# Mutating a minibinder against a Roadblock/LAMTOR2 domain protein

The starting design is a 64-residue helical minibinder that lays two helices against a Roadblock/LAMTOR2 domain-containing protein from a hydrothermal vent metagenome. All structures and binding effects here are computed, and would need confirming by experiment.

Target sequence: MDFEDILEELVSGAPDAQAATLMGMDGIPLACFSAGGVDGDIESIGVEYGKILGEIVKASEVLRLGGLVEVTLDLEDVVVLMRPVTPEYFLALLLKDTAMTGKARFVMRGSVIKAHRQITE

Starting binder: NPAPNDPDPEEFEKLARLILKDAAERKSSPRQIRQIRGEVYESFEGPEFRKAGLELRAEILKEL

The predicted pose of the binder on its target:
């Protein structure tokens, strides 16, 4: 299963998901997938927030409270879920008006595992 | 009668086993296990949502 297949599976399985990206914290995408009809660009979102995520990962290591699992951007119009996959790569998922973030998070957990295996195997 | 967003049971069980195997391998904290349980519960929307989620949750917990 390649990276785009993993992202398509994620967007299809997560309720109200519009787009996803697997991207380096340096802003270089490995893959993107969009269901279409979405305002905003998941790649541009990932580039901007990926830099911030990288800093959060570093801070979490210093504080030794456990590894960072997720950052959630709860915005007026959308939710963005971000999860580190490796120290260098993360998944971001764009959700519109979802009431079922638990299902989206569960599907995304599986996608993180699959992406991690694809990157490291 | 499943709701439009309810997962296919076989696909959902496959996903749950992947996640739990990974959680066991990385020795996920009790807090993370509780988060996973909540996400399983919230994965079903219709009237069958609570019952199916609780039954699958119980099966998943037996494997921990």
């Amino acid at each position: 299963m390649d990276f785009e297949d993993i992202l398509e599976e994620l967007v299809s399985g997560a309720p109200d998901a519009q787009a996803a990206t697997l991207m380096g914290m340096d802003g270089i995408p490995l893959a993107c997938f969009s269901a279409g009809g979405v305002d905003g660009d998941i790649e541009s979102i990932g580039v901007e927030y990926g830099k911030i995520l990288g800093e959060i990962v570093k801070a979490s290591e210093v504080l030794r409270l456990g590894g960072l699992v997720e950052v959630t951007l709860d915005l007026e119009d959308v939710v963005v879920l971000m999860r580190p996959v490796t120290p260098e790569y993360f998944l971001a998922l764009l959700l519109k008006d979802t009431a079922m973030t638990g299902k989206a998070r569960f599907v995304m957990r599986g996608s993180v595992i699959k992406a991690h295996r694809q990157i490291t195997e | 009668n499943p709701a439009p967003n309810d997962p296919d049971p076989e696909e959902f069980e496959k996903l749950a086993r992947l996640i739990l195997k990974d959680a066991a391998e990385r020795k996920s904290s009790p807090r993370q296990i509780r988060q996973i349980r909540g996400e399983v519960y919230e994965s079903f929307e219709g009237p069958e949502f609570r019952k199916a989620g609780l039954e699958l949750r119980a099966e998943i917990l037996k494997e921990l």

The site is mostly one target helix, running through Gly102 to Arg117. From binder helix 1, Phe12, Leu15, Ala16 and Ile19 gather around the target's Phe106, while Leu18 and Asp22 meet its Ile113. From helix 2, Val40 also touches Phe106, and Gln32, Ile36 and Glu39 converge on the target's Arg109. The binder's Asn5, Pro7 and Ser43 lie against the target's Lys103.

Each round mutates the incumbent, the best design so far, and is compared with it. Mutations are always in the binder, and residues numbered above 64 always belong to the target.

## Round 1: L18Y/D22V

With L18Y/D22V, the modelled interaction gets much weaker. Leu18 in helix 1 touches the target's Ile113 and Lys114, whereas Tyr18 keeps only Ile113. Val22 loses the contact that Asp22 makes with Ile113. This end of the helix seems to need a better fit than these hydrophobic replacements offer, though either could be responsible.

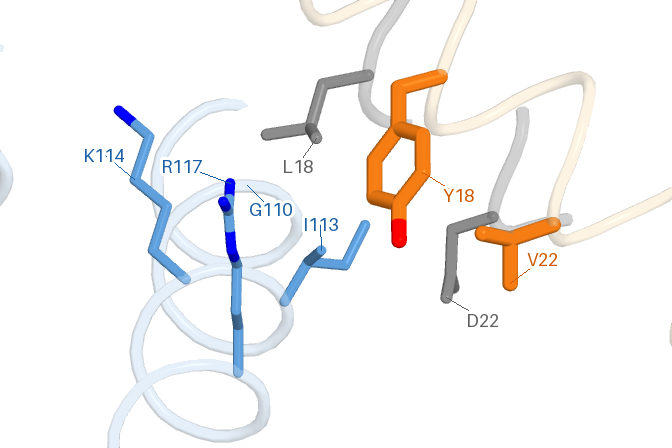
L18Y/D22V beside target Gly110, Ile113, Lys114 and Arg117, with old side chains gray, new ones orange and target residues blue. Throughout, dashed lines are the polar contacts of just the one model drawn; the text counts only contacts that most of the models share.

## Round 2: A16R/D22G

A16R/D22G sends computed binding sharply down. Ala16 normally sits against Phe106 and Asp22 against Ile113, but this variant cannot be placed reliably on the target. Arginine may crowd a nonpolar spot, and glycine may loosen helix 1.

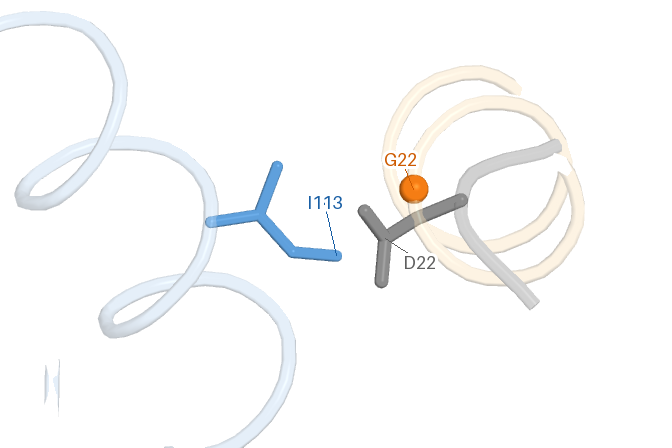
D22G near target Ile113.

## Round 3: I36D

I36D comes out far behind in the prediction. Ile36 in helix 2 rests against Arg109, and with aspartate there, no dependable binding arrangement emerges. An acid beside an arginine can look attractive, but arginine also has a hydrocarbon stem, which probably benefits from isoleucine's nonpolar cover.

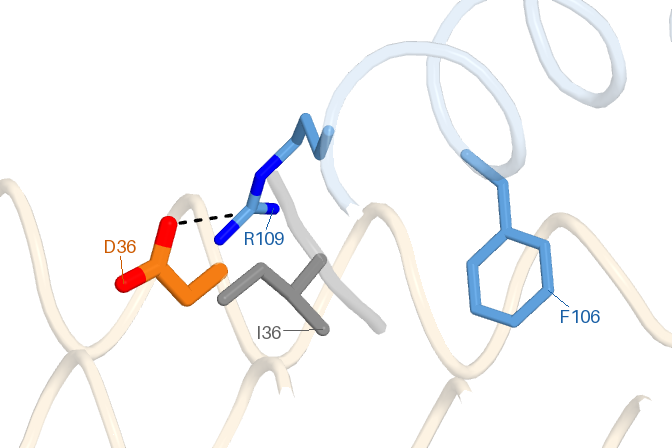
I36D with target Phe106 and Arg109.

## Round 4: E39M

E39M is predicted to destabilize the complex greatly. Glu39 in helix 2 touches Gly102, Arg105, Phe106 and Arg109, forming a salt bridge with the last. Methionine keeps all these neighbours except Gly102, but cannot form the bridge.

The binder's Gln32 also loses its hold on Val69 and Arg109, and Pro7 leaves Lys103. A new Asp6 salt bridge to Lys103 apparently cannot make up for the missing charge at position 39.

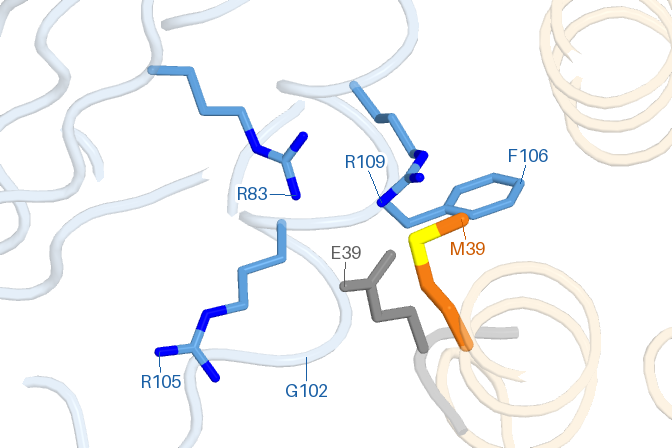
E39M among target Arg83, Gly102, Arg105, Phe106 and Arg109.

## Round 5: D6A/E39R

Computed binding falls steeply with D6A/E39R. The model gives no trustworthy placement, so new contacts cannot be read. Asp6, in the opening loop, only grazes Lys103 in the incumbent. The likelier cause is Arg39, which replaces the salt bridge with a positive charge facing the target's arginines.

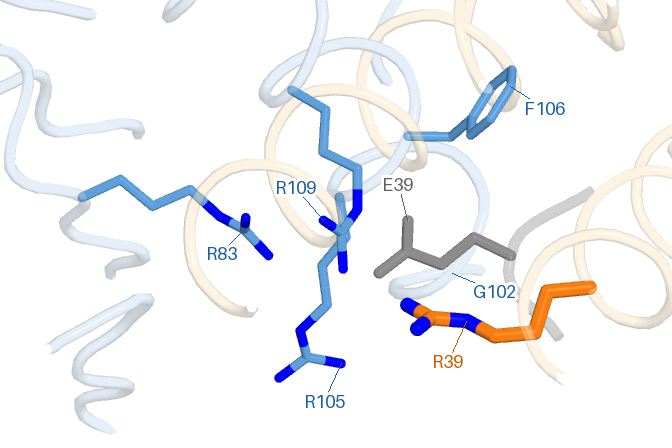
E39R, laid onto the earlier design's pose, with target Arg83, Gly102, Arg105, Phe106 and Arg109.

## Round 6: E39D/V40I

The modelled interaction gets weaker with E39D/V40I. Asp39 keeps the Arg109 salt bridge but, being one carbon shorter, no longer nestles against Gly102 or Arg109. Ile40 touches Phe106 as valine does.

The binder's Ser43 gains Phe106, while Pro7, Leu15 and Gln32 lose Lys103, Val107 and Val69 respectively. Charge alone may be insufficient at position 39, although Ile40 could share the blame.

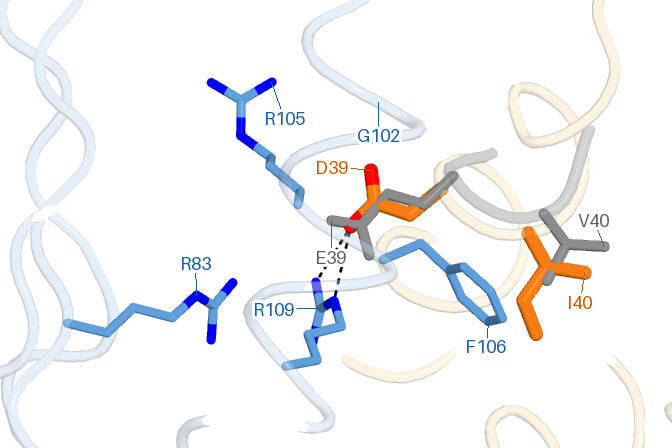
E39D/V40I among target Arg83, Gly102, Arg105, Phe106 and Arg109.

## Round 7: D22E

D22E leaves computed binding essentially unchanged. Glutamate touches Ile113 just as aspartate does, and the loss of a loop contact between the binder's Glu45 and Met100 has no evident cost. Either acid seems to suit this spot, and the incumbent keeps Asp22.

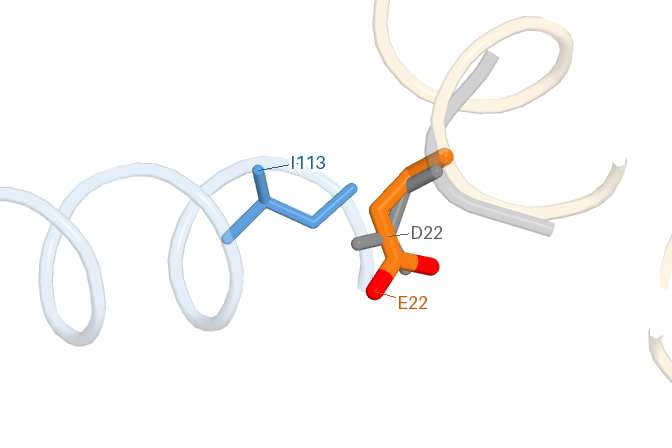
D22E beside target Ile113.

## Round 8: S29R

S29R comes out about level in the prediction and is not kept. Neither serine nor arginine makes a lasting target contact from this loop. Pro7 loses Lys103, and Gln32 loses both Val69 and its Arg109 hydrogen bond, a reminder that contacts can disappear without changing the outcome.

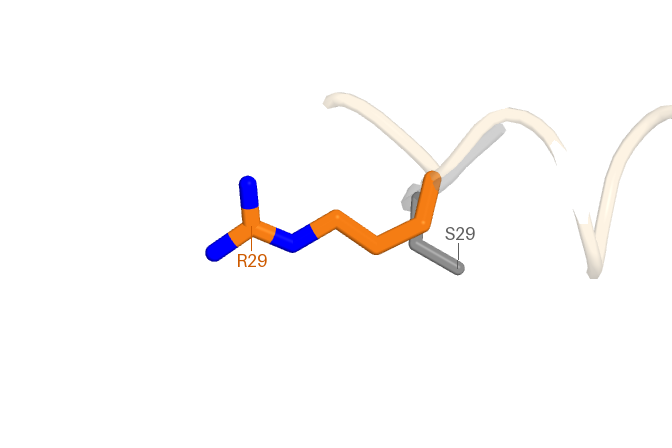
S29R, with no target residue close enough to draw.

## Round 9: Q32W

Under Q32W, the modelled interaction becomes far weaker. Gln32 in helix 2 touches Val69 and hydrogen-bonds to Arg109, while tryptophan retains only the Val69 contact. Since round 8 loses that bond harmlessly, the bulk of the ring may matter too.

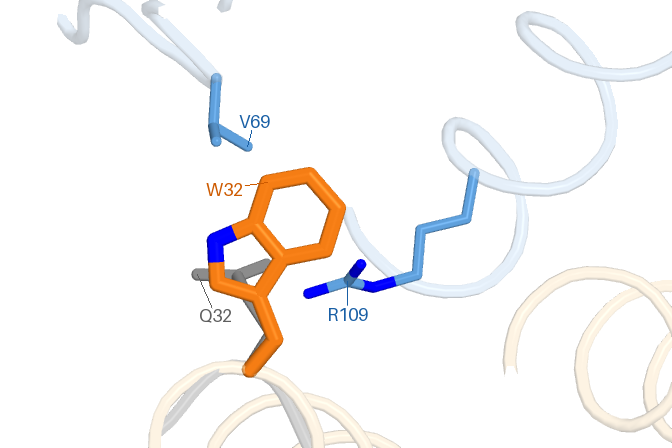
Q32W with target Val69 and Arg109.

## Round 10: I36L/E39K

I36L/E39K is predicted to be strongly destabilizing. Both original residues contact Arg109, and the variant finds no convincing position on the target. Lys39 probably repels the nearby arginines, so little can be learned about the milder leucine substitution.

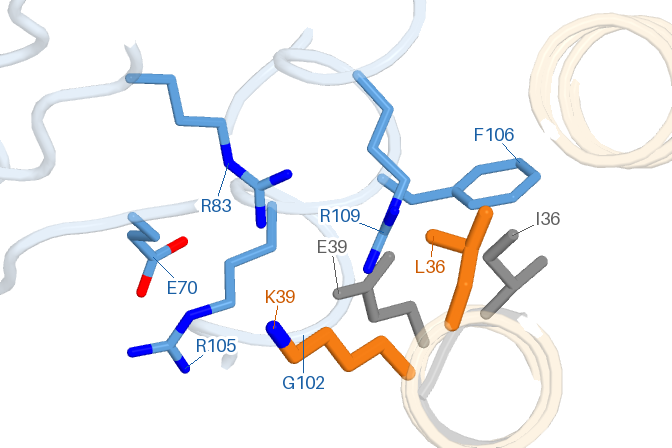
I36L/E39K, laid onto the earlier design's pose, with target Glu70, Arg83, Gly102, Arg105, Phe106 and Arg109.

## Round 11: Q32F

Computed binding goes down with Q32F, though less than with tryptophan. Phenylalanine likewise keeps Val69 and gives up the Arg109 hydrogen bond. Together the two rings suggest that a slim polar side chain fits best here, with greater bulk costing more.

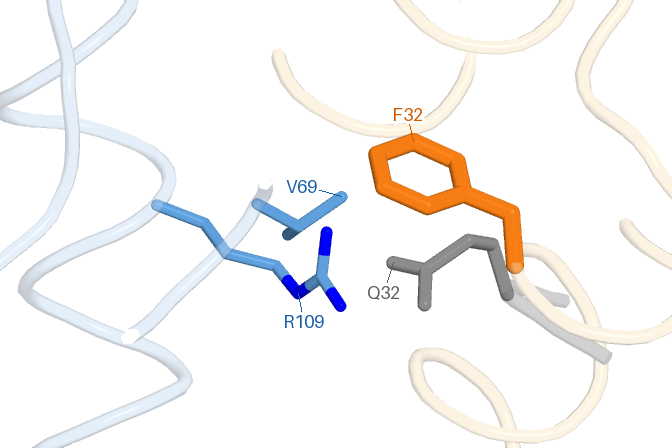
Q32F with target Val69 and Arg109.

## Round 12: I36F/V40Y

The I36F/V40Y variant falls far behind in the prediction. Phe36 keeps Arg109 and adds Phe106, which Tyr40 also touches. The binder's Leu15 gains Gly110, and its Glu42 gains Met100. These added contacts do not explain the loss, though two new rings might crowd a space suited to isoleucine and valine.

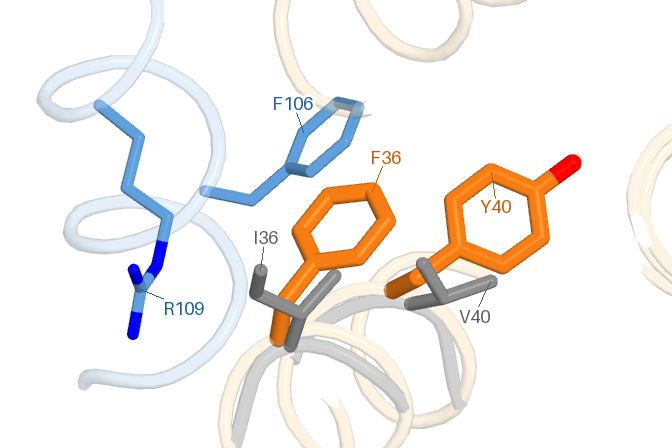
I36F/V40Y around target Phe106 and Arg109.

## Round 13: N5Y/Q35Y

N5Y/Q35Y is predicted to destabilize the complex. Asn5 makes a backbone hydrogen bond with Lys103, whereas Tyr5 has no stable contact. Position 35 in helix 2 only brushes Arg109 before and after, and Gln32 loses its hydrogen bond to that arginine. The tyrosines appear to add nothing in exchange.

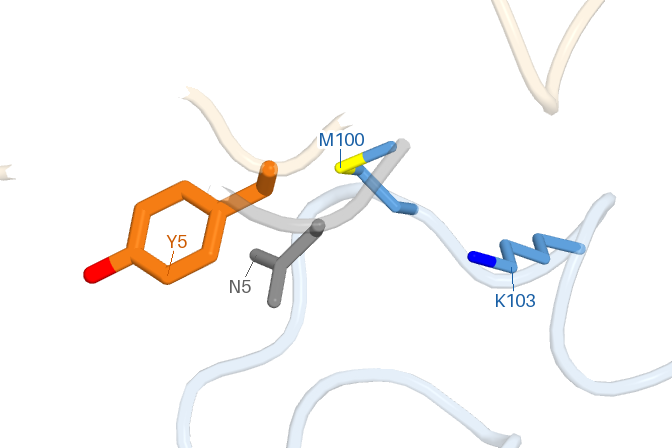
N5Y near target Met100 and Lys103.

## Round 14: D22L/E39A

D22L/E39A makes the modelled interaction much weaker, and its placement becomes uncertain. Leucine replaces the acid beside Ile113, while alanine removes the Arg109 salt bridge and most of the side chain at position 39. Round 4 suggests the latter could suffice, but the effects are not separated.

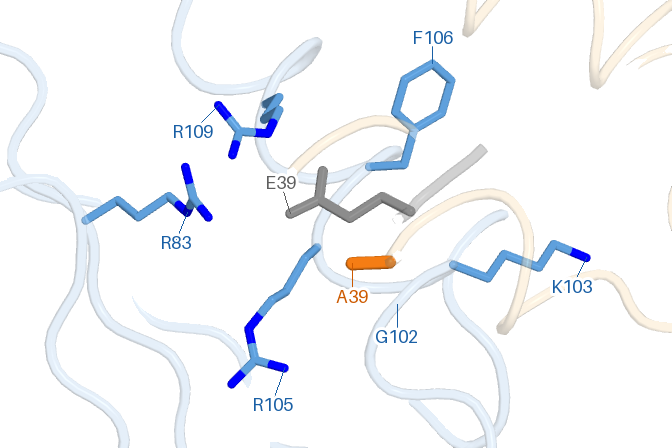
E39A, laid onto the earlier design's pose, with target Arg83, Gly102, Lys103, Arg105, Phe106 and Arg109.

## Round 15: R34K/S43T

With R34K/S43T, computed binding goes up, and this variant becomes the incumbent. Position 34 in helix 2 has no persistent target contact as either residue. Thr43 keeps serine's contact with Lys103 and also reaches Phe106.

Elsewhere in the binder, Phe12 gains Lys103, Glu42 gains Met100 and Phe44 gains Phe106, while Pro7 and Glu45 let go of Lys103 and Met100. Threonine's extra methyl group plausibly improves the fit, although Lys34 may contribute.

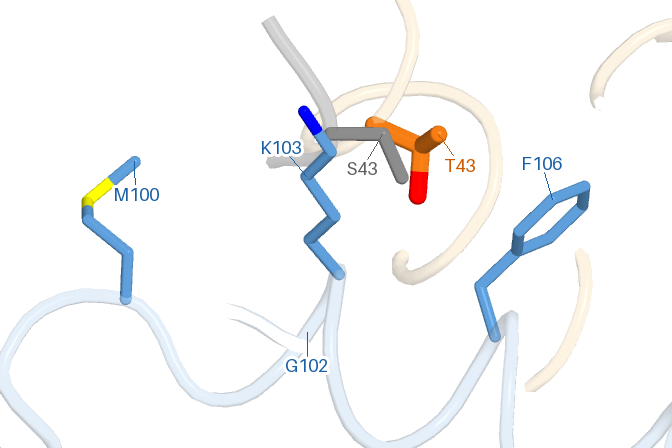
S43T with target Met100, Gly102, Lys103 and Phe106.

## Round 16: A16L

A16L makes the modelled interaction stronger and joins R34K/S43T in the incumbent. Both alanine and leucine touch Phe106, but the larger side chain probably fills the space beside the ring more completely. Unlike the arginine of round 2, it does so without bringing a charge.

The binder's Glu39 settles against Arg109 and gives up a salt bridge with Arg83 present in the previous incumbent. Phe12 loses Lys103, and Thr43 loses Phe106.

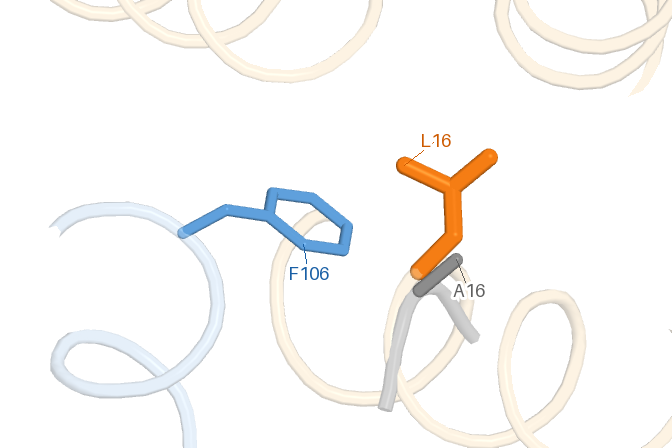
A16L beside target Phe106.

## Round 17: G53A

Computed binding drops heavily with G53A. Position 53 lies in helix 3, and neither residue holds a target contact, so the interface offers no explanation. The added methyl group might disturb how the binder's own helices fit together.

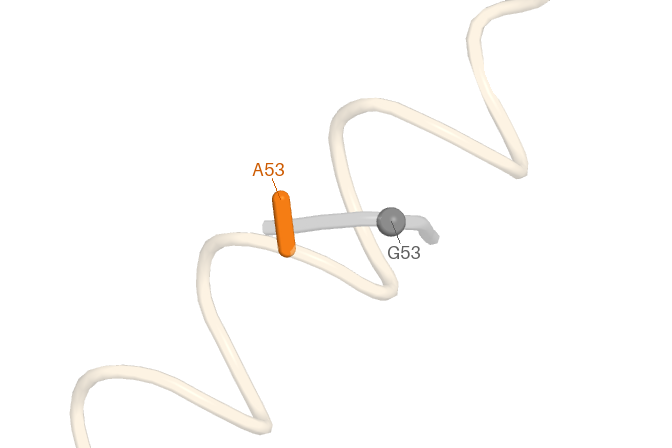
G53A, with the old binder laid onto the new pose and no target residue close enough to draw.

## Round 18: S28N/T43S

S28N/T43S comes out behind in the prediction. Loop position 28 stays clear of the target either way. Thr43 leans on Lys103, whereas the restored serine only skims Lys103 and Phe106. This supports a role for threonine's methyl group, though again a second mutation accompanies the change.

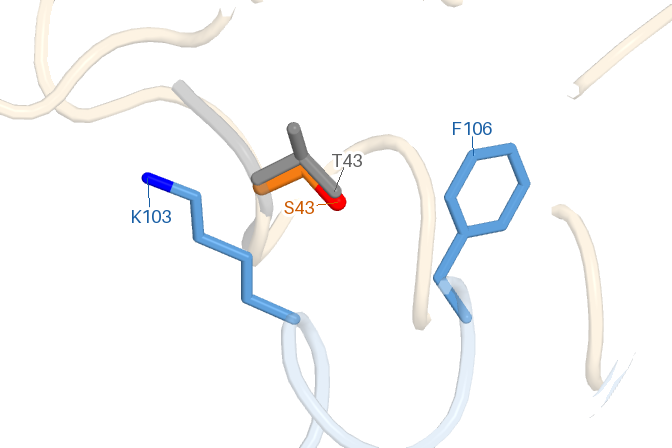
T43S with target Lys103 and Phe106.

## Round 19: E39D

On its own, E39D is predicted to destabilize the complex severely. Aspartate keeps the Arg109 salt bridge and the Arg105 contact, but no longer fits snugly against Gly102, Phe106 or Arg109. The binder's Ile19 loses Gly110, and Gln32 loses Val69 and its Arg109 hydrogen bond. With charge preserved, the result points to glutamate's length mattering as well.

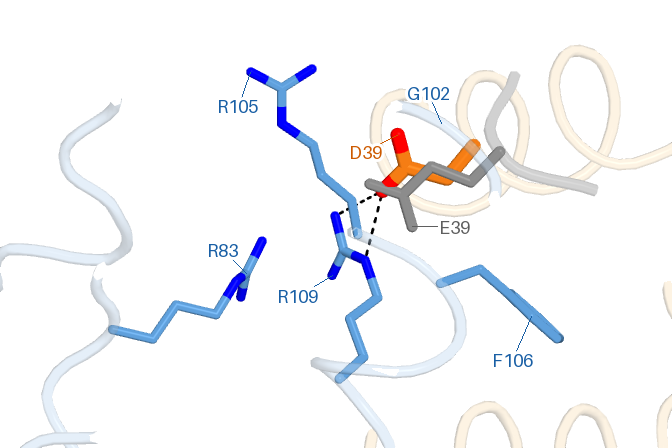
E39D among target Arg83, Gly102, Arg105, Phe106 and Arg109.

## The resulting design

The best design overall is the incumbent from round 16, carrying A16L/R34K/S43T. It comes out far ahead of the start in the prediction, and its interface is modelled with confidence.

Final binder: NPAPNDPDPEEFEKLLRLILKDAAERKSSPRQIKQIRGEVYETFEGPEFRKAGLELRAEILKEL

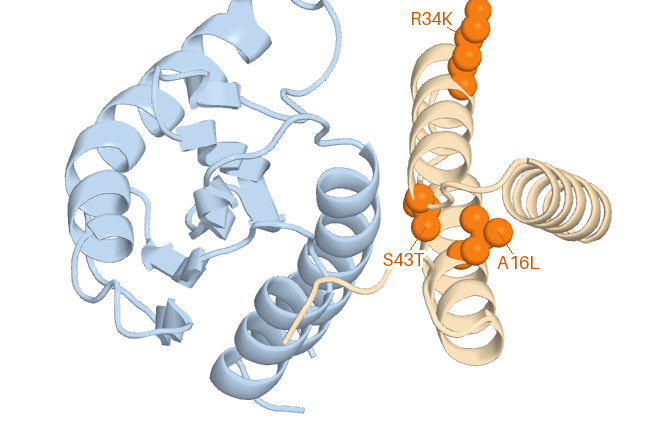
The whole final complex, with the target pale blue, the binder pale orange and side chains that differ from the start as orange spheres.

## What this target wants from a binder

The predictions favor close nonpolar cover for the target's Phe106, supplied by binder Phe12, Leu15, Leu16, Ile19 and Val40. Leucine does better than alanine at position 16. At the edges, the favored design has Thr43 against Lys103, Glu42 hydrogen-bonded to the backbone of Gly102, and Leu18 with an acid at position 22 beside Ile113.

Around the target's Arg109, they favor Glu39 for both charge and reach, Ile36 for nonpolar contact, and a slim, polar Gln32.

The predictions argue against shortening, neutralizing or reversing the charged side chain at binder position 39, and against aspartate at 36 or aromatic rings at 32. Paired rings at 36 and 40 also fare badly. Gly53 is best kept, even though it lies away from the interface.